Designing a nanobody against a Stenotrophomonas carrier domain-containing protein

A tryptophan sits just past two prolines in the tail of our target, a carrier domain-containing protein from Stenotrophomonas, and our nanobody is modelled around it. Every structure and outcome here is computed, so treat the effects as likely but untested.

Here is the target: MNTELNLQDLRRLTAAHLGRPLEEIGSQQRLVEDLEIDSLEMHALLIQIEEAGGTLPDAEALRDVVTLADLYRAMVGPDAPPWSA

And here is the starting nanobody: DVQLVESGGGSVQAGGSLRLSCAASGKTDGIYLMGWFRQAPGKEREGVAAGWTSDGRTYYADSVKGRFTVSLDNAENTVYLQMNSLKPEDTALYYCAAEVEEITSYGRIEEVQYWGQGTQVTVSS

The predicted pose of the binder on its target:
């Protein structure tokens, strides 16, 4: 059974965290400028991700994260299969 | 909608090389991942290699690491698979796939996967 959190799972979790419809949350939207997630909200989101079974990137990896897709790639590392299914 | 067209398949002897191409057309703006799967007769389809469109990060299955190279041309919405040091075990139907977040006329975002028809690769000993 595959229980790893994929990119589309991250979209779903983020939508739930923000209380917004999934269809309004794009993985290529910028976390701060488009989704309006400030540093405190980012911390809260990361906690939700970890509670959902995701592996959090370290603080240095987070510095270059601009979009939700960037966050996902920082989370999974180069050897994880990237497929949504 | 997105259409994917593969080319480059064929027959080679073991140790040979082939280069697959897959061009995407249509509403391609939302493609975030392009890559390759393969399926040999009697086996499950397996992921081979993929690339992220935003930063070019790549993934390879263990069975092809060091022999296959995936690359993307974002300007042409085309993914390539350079297959070197081919083995009979690489014989399969190779499919191009794209994962897409499509924007509807209302500005809503939907996740969709698209697949090509497949191109045959046959490696003889």
């Amino acid at each position: 059974m595959n229980t790893e959190l994929n990119l589309q799972d991250l979209r779903r979790l983020t939508a739930a965290h923000l209380g917004r419809p999934l269809e309004e949350i794009g993985s290529q939207q910028r976390l701060v400028e488009d989704l309006e997630i400030d540093s405190l909200e980012m911390h809260a989101l990361l906690i939700q991700i970890e509670e959902a079974g995701g592996t959090l990137p370290d603080a240095e990896a987070l510095r270059d994260v601009v979009t939700l897709a960037d966050l996902y790639r920082a989370m999974v590392g180069p050897d994880a299969p990237p497929w949504s299914a | 909608d997105v259409q994917l067209v593969e080319s480059g398949g064929g027959s080679v002897q073991a140790g040979g090389s082939l280069r697959l191409s897959c061009a995407a057309s249509g509403k391609t703006d939302g493609i975030y991942l392009m890559g390759w799967f393969r399926q040999a007769p009697g086996k499950e389809r397996e992921g081979v290699a993929a690339g992220w469109t935003s930063d070019g990060r790549t993934y390879y299955a263990d069975s092809v690491k060091g022999r296959f190279t995936v690359s993307l041309d974002n300007a042409e919405n085309t993914v390539y698979l350079q297959m070197n040091s081919l083995k009979p075990e690489d014989t399969a139907l190779y499919y191009c796939a794209a994962e897409v977040e499509e924007i509807t006329s209302y500005g809503r975002i939907e996740e969709v996967q698209y697949w090509g028809q497949g191109t045959q690769v046959t490696v003889s000993s």

We number each chain sequentially, without an antibody scheme. The tryptophan is target W83, met by binder L33, F37, A50 and E99. The binder's CDR2 covers target R73 and D79 through P82, while CDR3 reaches target Q8, R11 and the stretch around S27. Each round edits the best design so far.

We begin with E99->Y/E101->Q in CDR3. E99 touches target W83 and hydrogen-bonds to S84; E101 bonds to target Q8 and S27 and forms a salt bridge with R11. If this pair is introduced, the predicted verdict for binding is a large improvement, so both stay. Y99 rests on W83, while Q101 lies against target G26 and Q28 and bonds to the backbone of S27 and Q28. Neutral side chains may be easier to bury here, though we cannot divide the credit.

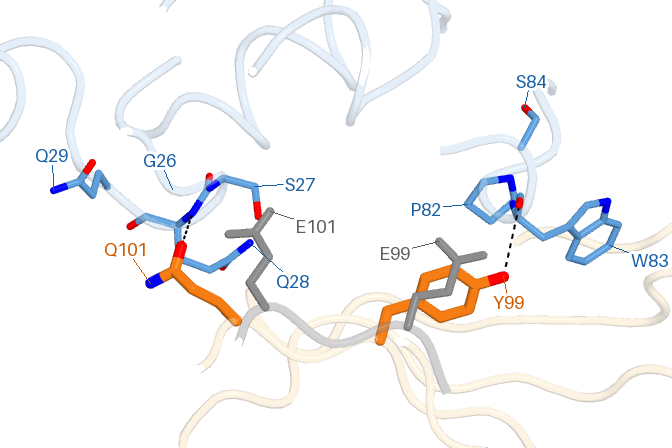
E99->Y/E101->Q near target S27, Q28 and W83, with old side chains gray, new ones orange and target residues blue. Dashes in these pictures mark polar contacts in a single prediction; only those that persist from model to model count as bonds in the text.

Round two is Y32->D/S54->Y. In CDR1, Y32 leans on target L7 and Q28; in CDR2, S54 hydrogen-bonds to target R73. The computed annotation is strongly affinity-reducing, and we drop both. The variant cannot be placed reliably, so we can only suspect a lost ring beside L7 or crowding at R73.

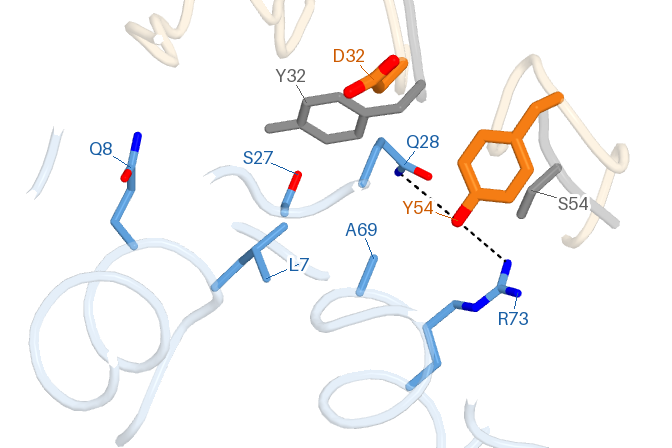
Y32->D/S54->Y near target L7, Q28 and R73.

Next comes E111->L in CDR3. The glutamate pairs with target R11 and hydrogen-bonds to Q8 and S27. This replacement is predicted to weaken binding greatly and is discarded. No dependable arrangement emerges, but a leucine side chain can make none of those polar bonds, which probably explains the loss.

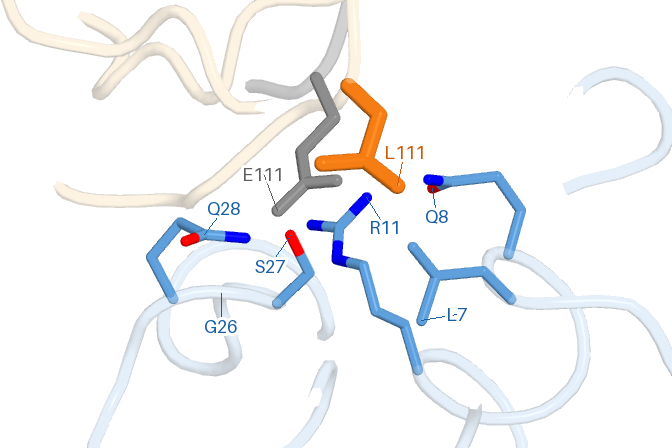
E111->L laid onto the earlier design's pose, near target Q8, R11 and S27.

Round four, T104->D, changes a CDR3 residue with no lasting target contact. With it, the expected verdict for binding is improvement, and we keep it. D104 has no regular partner either, and binder R108 loses its salt bridge to target E23. The contacts do not explain this gain.

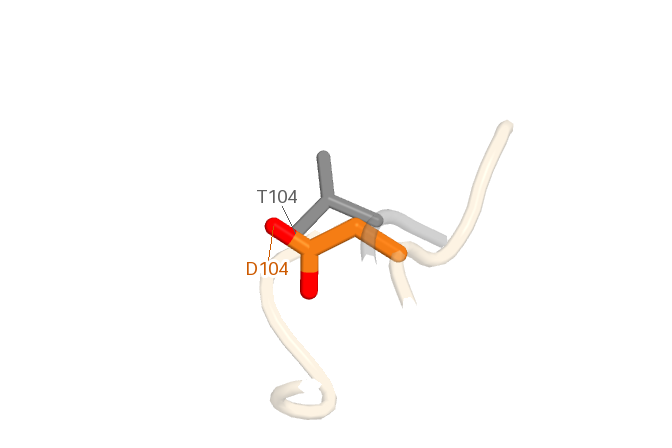
T104->D, with no target residue close enough to draw.

Now consider I109->N in CDR3. The isoleucine lies against target G26 and Q29, and its backbone bonds to that of target E23. The prediction reads strongly affinity-reducing, so I109 stays. Asparagine retains the backbone bond and adds hydrogen bonds to the E23 backbone and Q29. These presumably fail to repay the cost of taking an amide out of water and giving up nonpolar packing.

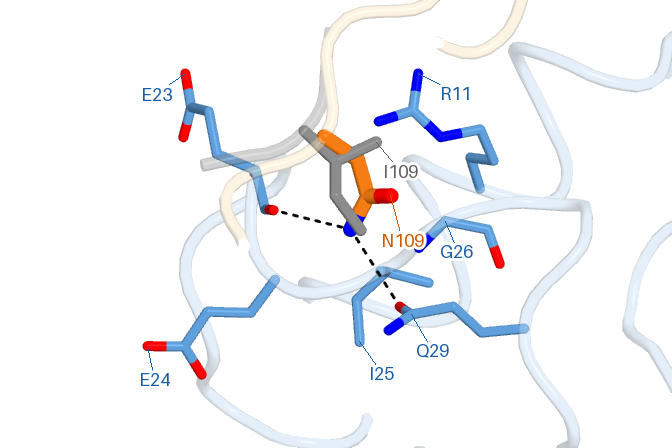
I109->N near target E23, G26 and Q29.

Round six is Y32->S, removing a ring that touches target L7 and Q28 and a hydrogen bond to Q8. It weakens modelled binding, and we set it aside. Serine only grazes Q28, and CDR2 loses contacts with target R73, G77 and P78, although binder L33 and F37 gain some on the tail. Serine is probably too small to cover L7.

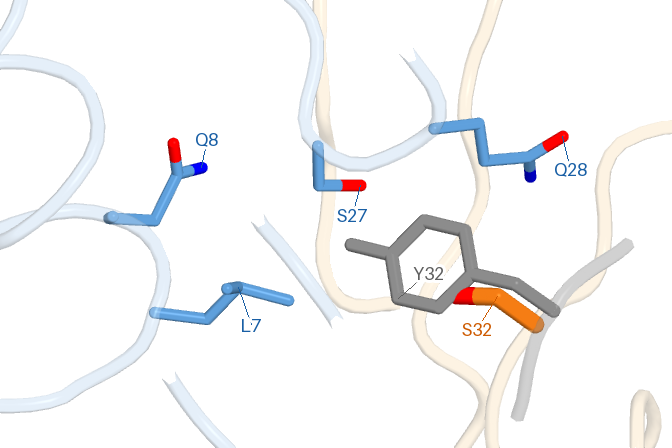
Y32->S near target L7, Q8 and Q28.

Round seven brings Y99->M/R108->L in CDR3, where Y99 touches target W83 and R108 touches target E23. If both go in, the predicted verdict for binding is impairment, so the pair is dropped. The new residues keep those partners, but CDR2 loses contacts with target G77, P78 and W83. That loosening may matter, though neither replacement can be singled out.

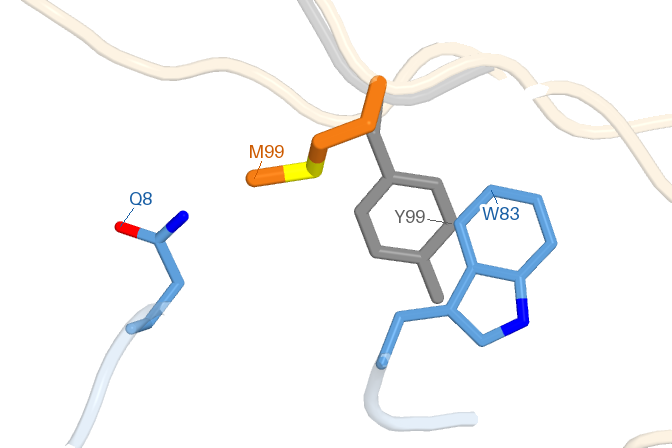
Y99->M near target Q8 and W83.

Round eight tries G35->L/R108->L. G35, in CDR1, makes no sustained target contact, and R108 rests against target E23. The computed annotation is affinity-enhancing, and both carry forward. L35 now reaches target W83, while L108 stays against E23. Filling space beside the tryptophan is a plausible reason, although L35 is not tested alone.

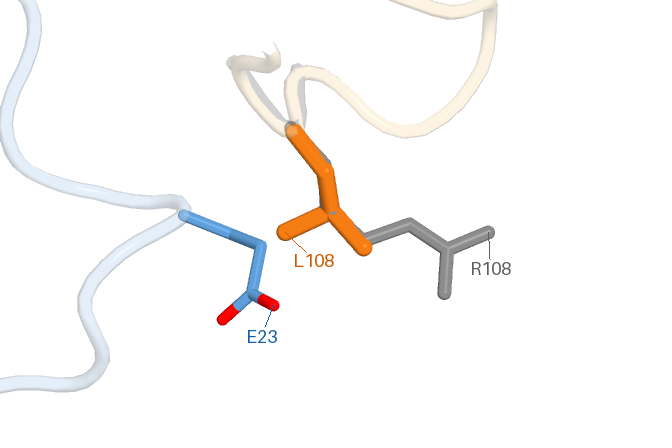
R108->L beside target E23.

Then we have Y99->H/E111->R. Y99 lies on target W83 and bonds to its backbone, while E111 holds target Q8, R11 and S27. The pair sharply weakens predicted binding and is rejected. The complex is too uncertain for us to read contacts. Arginine facing R11 could be repelled, but histidine may contribute too.

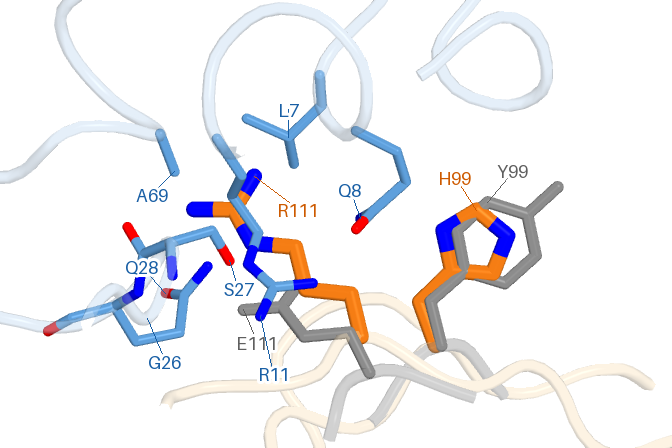
Y99->H/E111->R laid onto the earlier design's pose, near target Q8, R11 and S27.

Round ten, Y32->F, removes the hydroxyl from the ring touching target L7 and Q28. Here the expected verdict for binding is essentially no change, and we stay with tyrosine. Phenylalanine touches the same residues. Set beside the serine result, this suggests that the ring matters more than its hydroxyl.

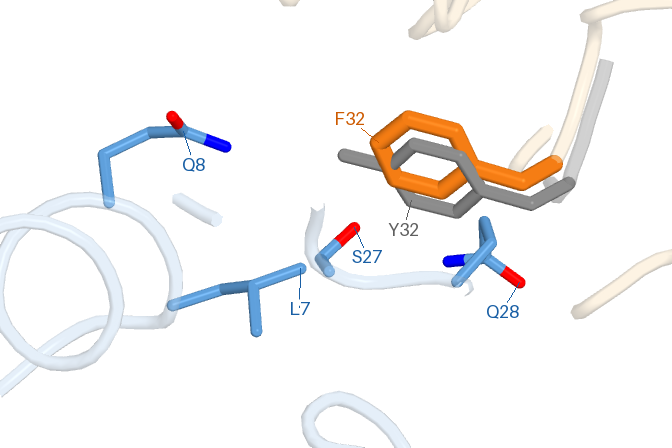
Y32->F near target L7, Q8 and Q28.

In CDR2, we turn to R57->Y/Y59->W. R57 sits against the similarly charged target R73, and Y59 spans target D79 through W83. The prediction marks this pair affinity-reducing, and neither is kept. Y57 bonds to the target backbone at P78, and W59 at D79 and A80, yet binder E111 loses its salt bridge to target R11. Perhaps the bulkier rings shift the binder at that bridge's expense.

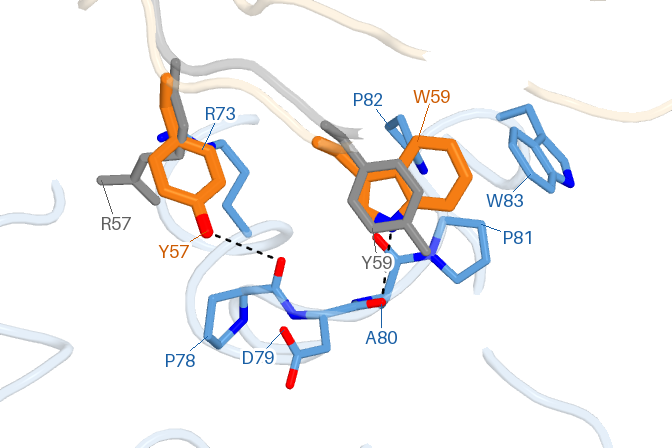
R57->Y/Y59->W near target R73 and P78 through W83.

Round twelve is L33->Y/E111->Y. L33, in CDR1, touches target P82, and E111 bonds to target Q8, R11 and S27. Together they are expected to weaken binding severely, so both are discarded. We get no trustworthy placement. Losing the glutamate fits the earlier results at 111, though crowding at P82 is also possible.

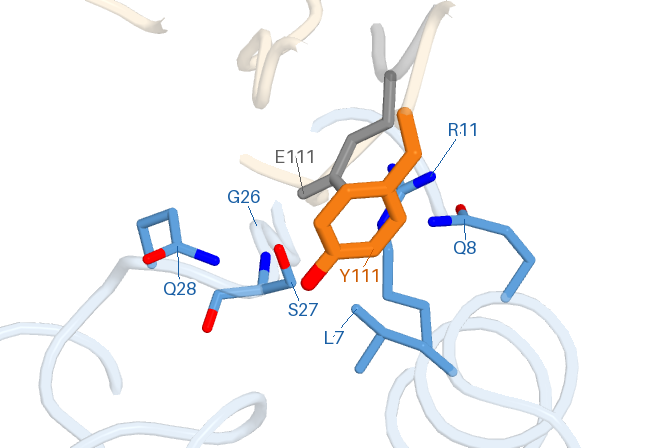
E111->Y laid onto the earlier design's pose, near target Q8, R11 and S27.

Next is W52->Y in CDR2, where the tryptophan lies across target R73 and P82. If we introduce it, the computed verdict for binding is a large impairment, so W52 stays. Tyrosine keeps R73 but misses P82, and contacts elsewhere with target L7 and W83 fall away. The larger indole seems necessary to span helix and tail.

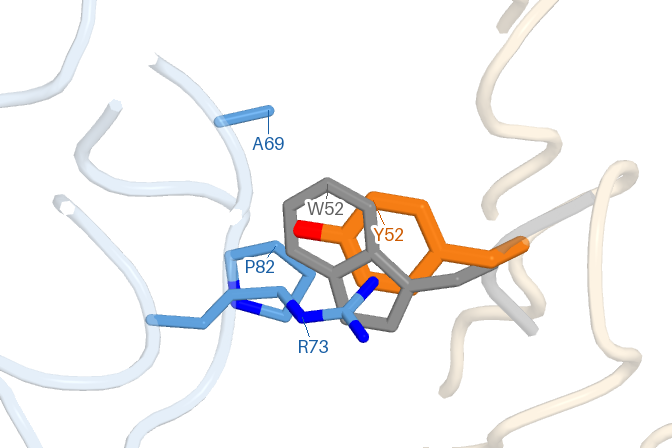
W52->Y near target A69, R73 and P82.

Round fourteen is D55->E/Y59->H, also in CDR2. D55 forms a salt bridge with target R73, and Y59 runs along the target's tail. The predicted annotation is affinity-reducing, and we drop the pair. E55 preserves the bridge, but H59 misses target A80, and binder Y32 and Y99 let go of target L7 and W83, respectively. The smaller ring or the longer acid might disturb the fit.

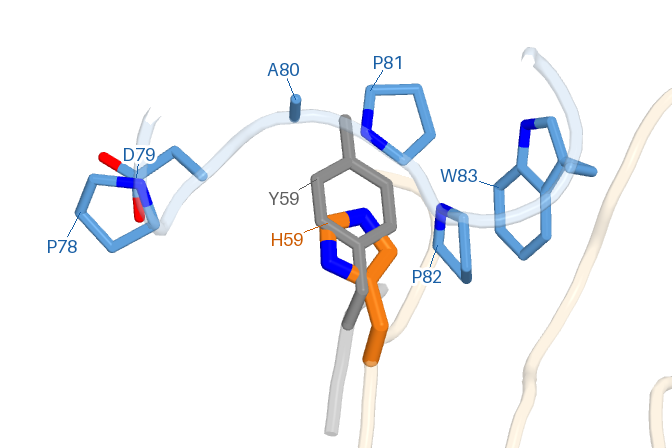
Y59->H near target P78 through W83.

Now take Y99->W, replacing the tyrosine that touches target W83 and bonds to its backbone. This leaves modelled binding about unchanged, so it is not adopted. W99 meets target P82, W83 and A85 without the hydrogen bond, and the wider contact may simply offset that loss.

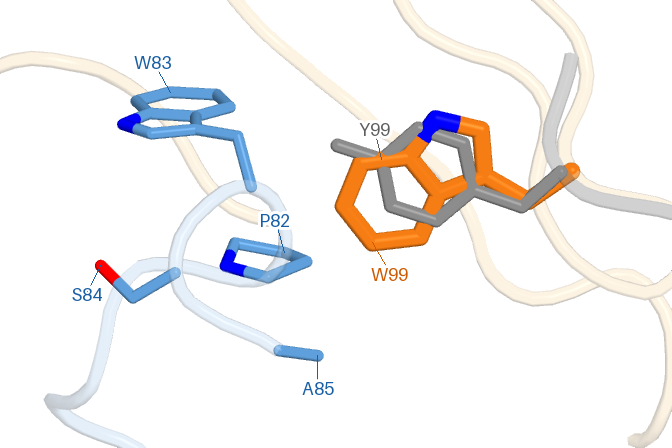
Y99->W near target P82, W83 and A85.

Round sixteen combines R57->K/Y99->M. R57 presses against positively charged target R73, while Y99 holds target W83. With both introduced, the predicted verdict for binding is improvement, and we keep them. K57 only brushes target R73 and P78, and M99 scarcely reaches target Q8 and A85. Lysine is still positive, but looser contact with R73 may ease repulsion. Binder L35, absent when methionine first appeared, may also make a ring at 99 dispensable. Neither effect is isolated.

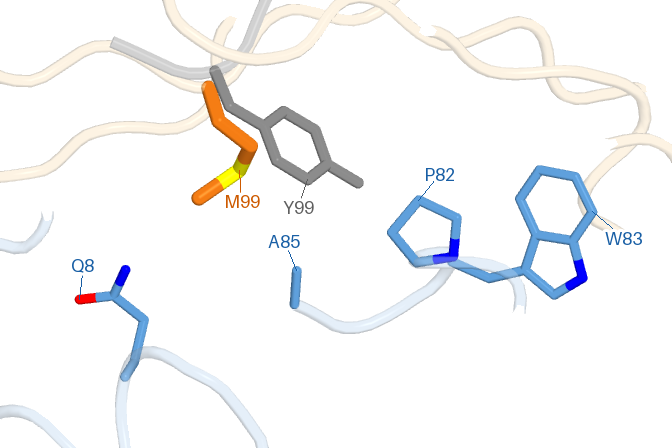
Y99->M near target Q8, W83 and A85.

That gives us the best design overall, G35->L/R57->K/E99->M/E101->Q/T104->D/R108->L, predicted to bind far better than the start, with a confidently modelled interface.

Its sequence is: DVQLVESGGGSVQAGGSLRLSCAASGKTDGIYLMLWFRQAPGKEREGVAAGWTSDGKTYYADSVKGRFTVSLDNAENTVYLQMNSLKPEDTALYYCAAMVQEIDSYGLIEEVQYWGQGTQVTVSS

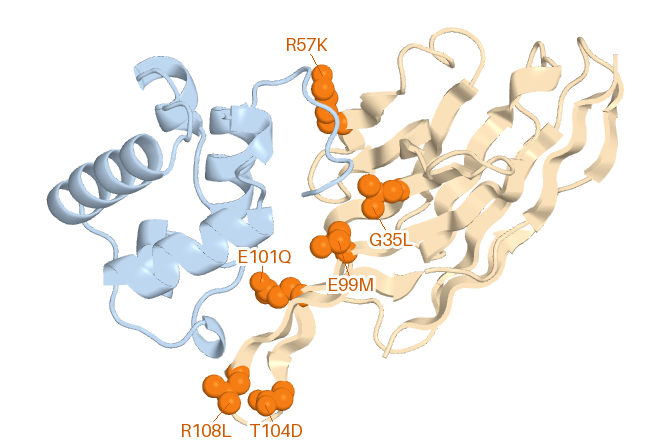
The whole final complex, with the target pale blue, the binder pale orange and side chains that differ from the start as orange spheres.

So what does this target want? Around its tail, the predictions favor nonpolar and aromatic cover: binder L33, L35, F37 and A50 around target P82 and W83, tyrosine at 59 along the prolines, and tryptophan at 52 reaching from target P82 to R73, which pairs with binder D55. Across the site, they favor an aromatic ring at 32 against target L7, glutamine at 101 along the backbone of target S27 and Q28, nonpolar isoleucine at 109, and glutamate at 111 for target Q8, R11 and S27. Binder position 99 looks more accommodating, depending on what accompanies it.

The predictions argue against shrinking the ring at 52, removing the ring at 32, making 109 polar or giving up the acid at 111. They also caution against judging a replacement by its new hydrogen bonds alone, since these can come at the cost of packing or of a salt bridge elsewhere.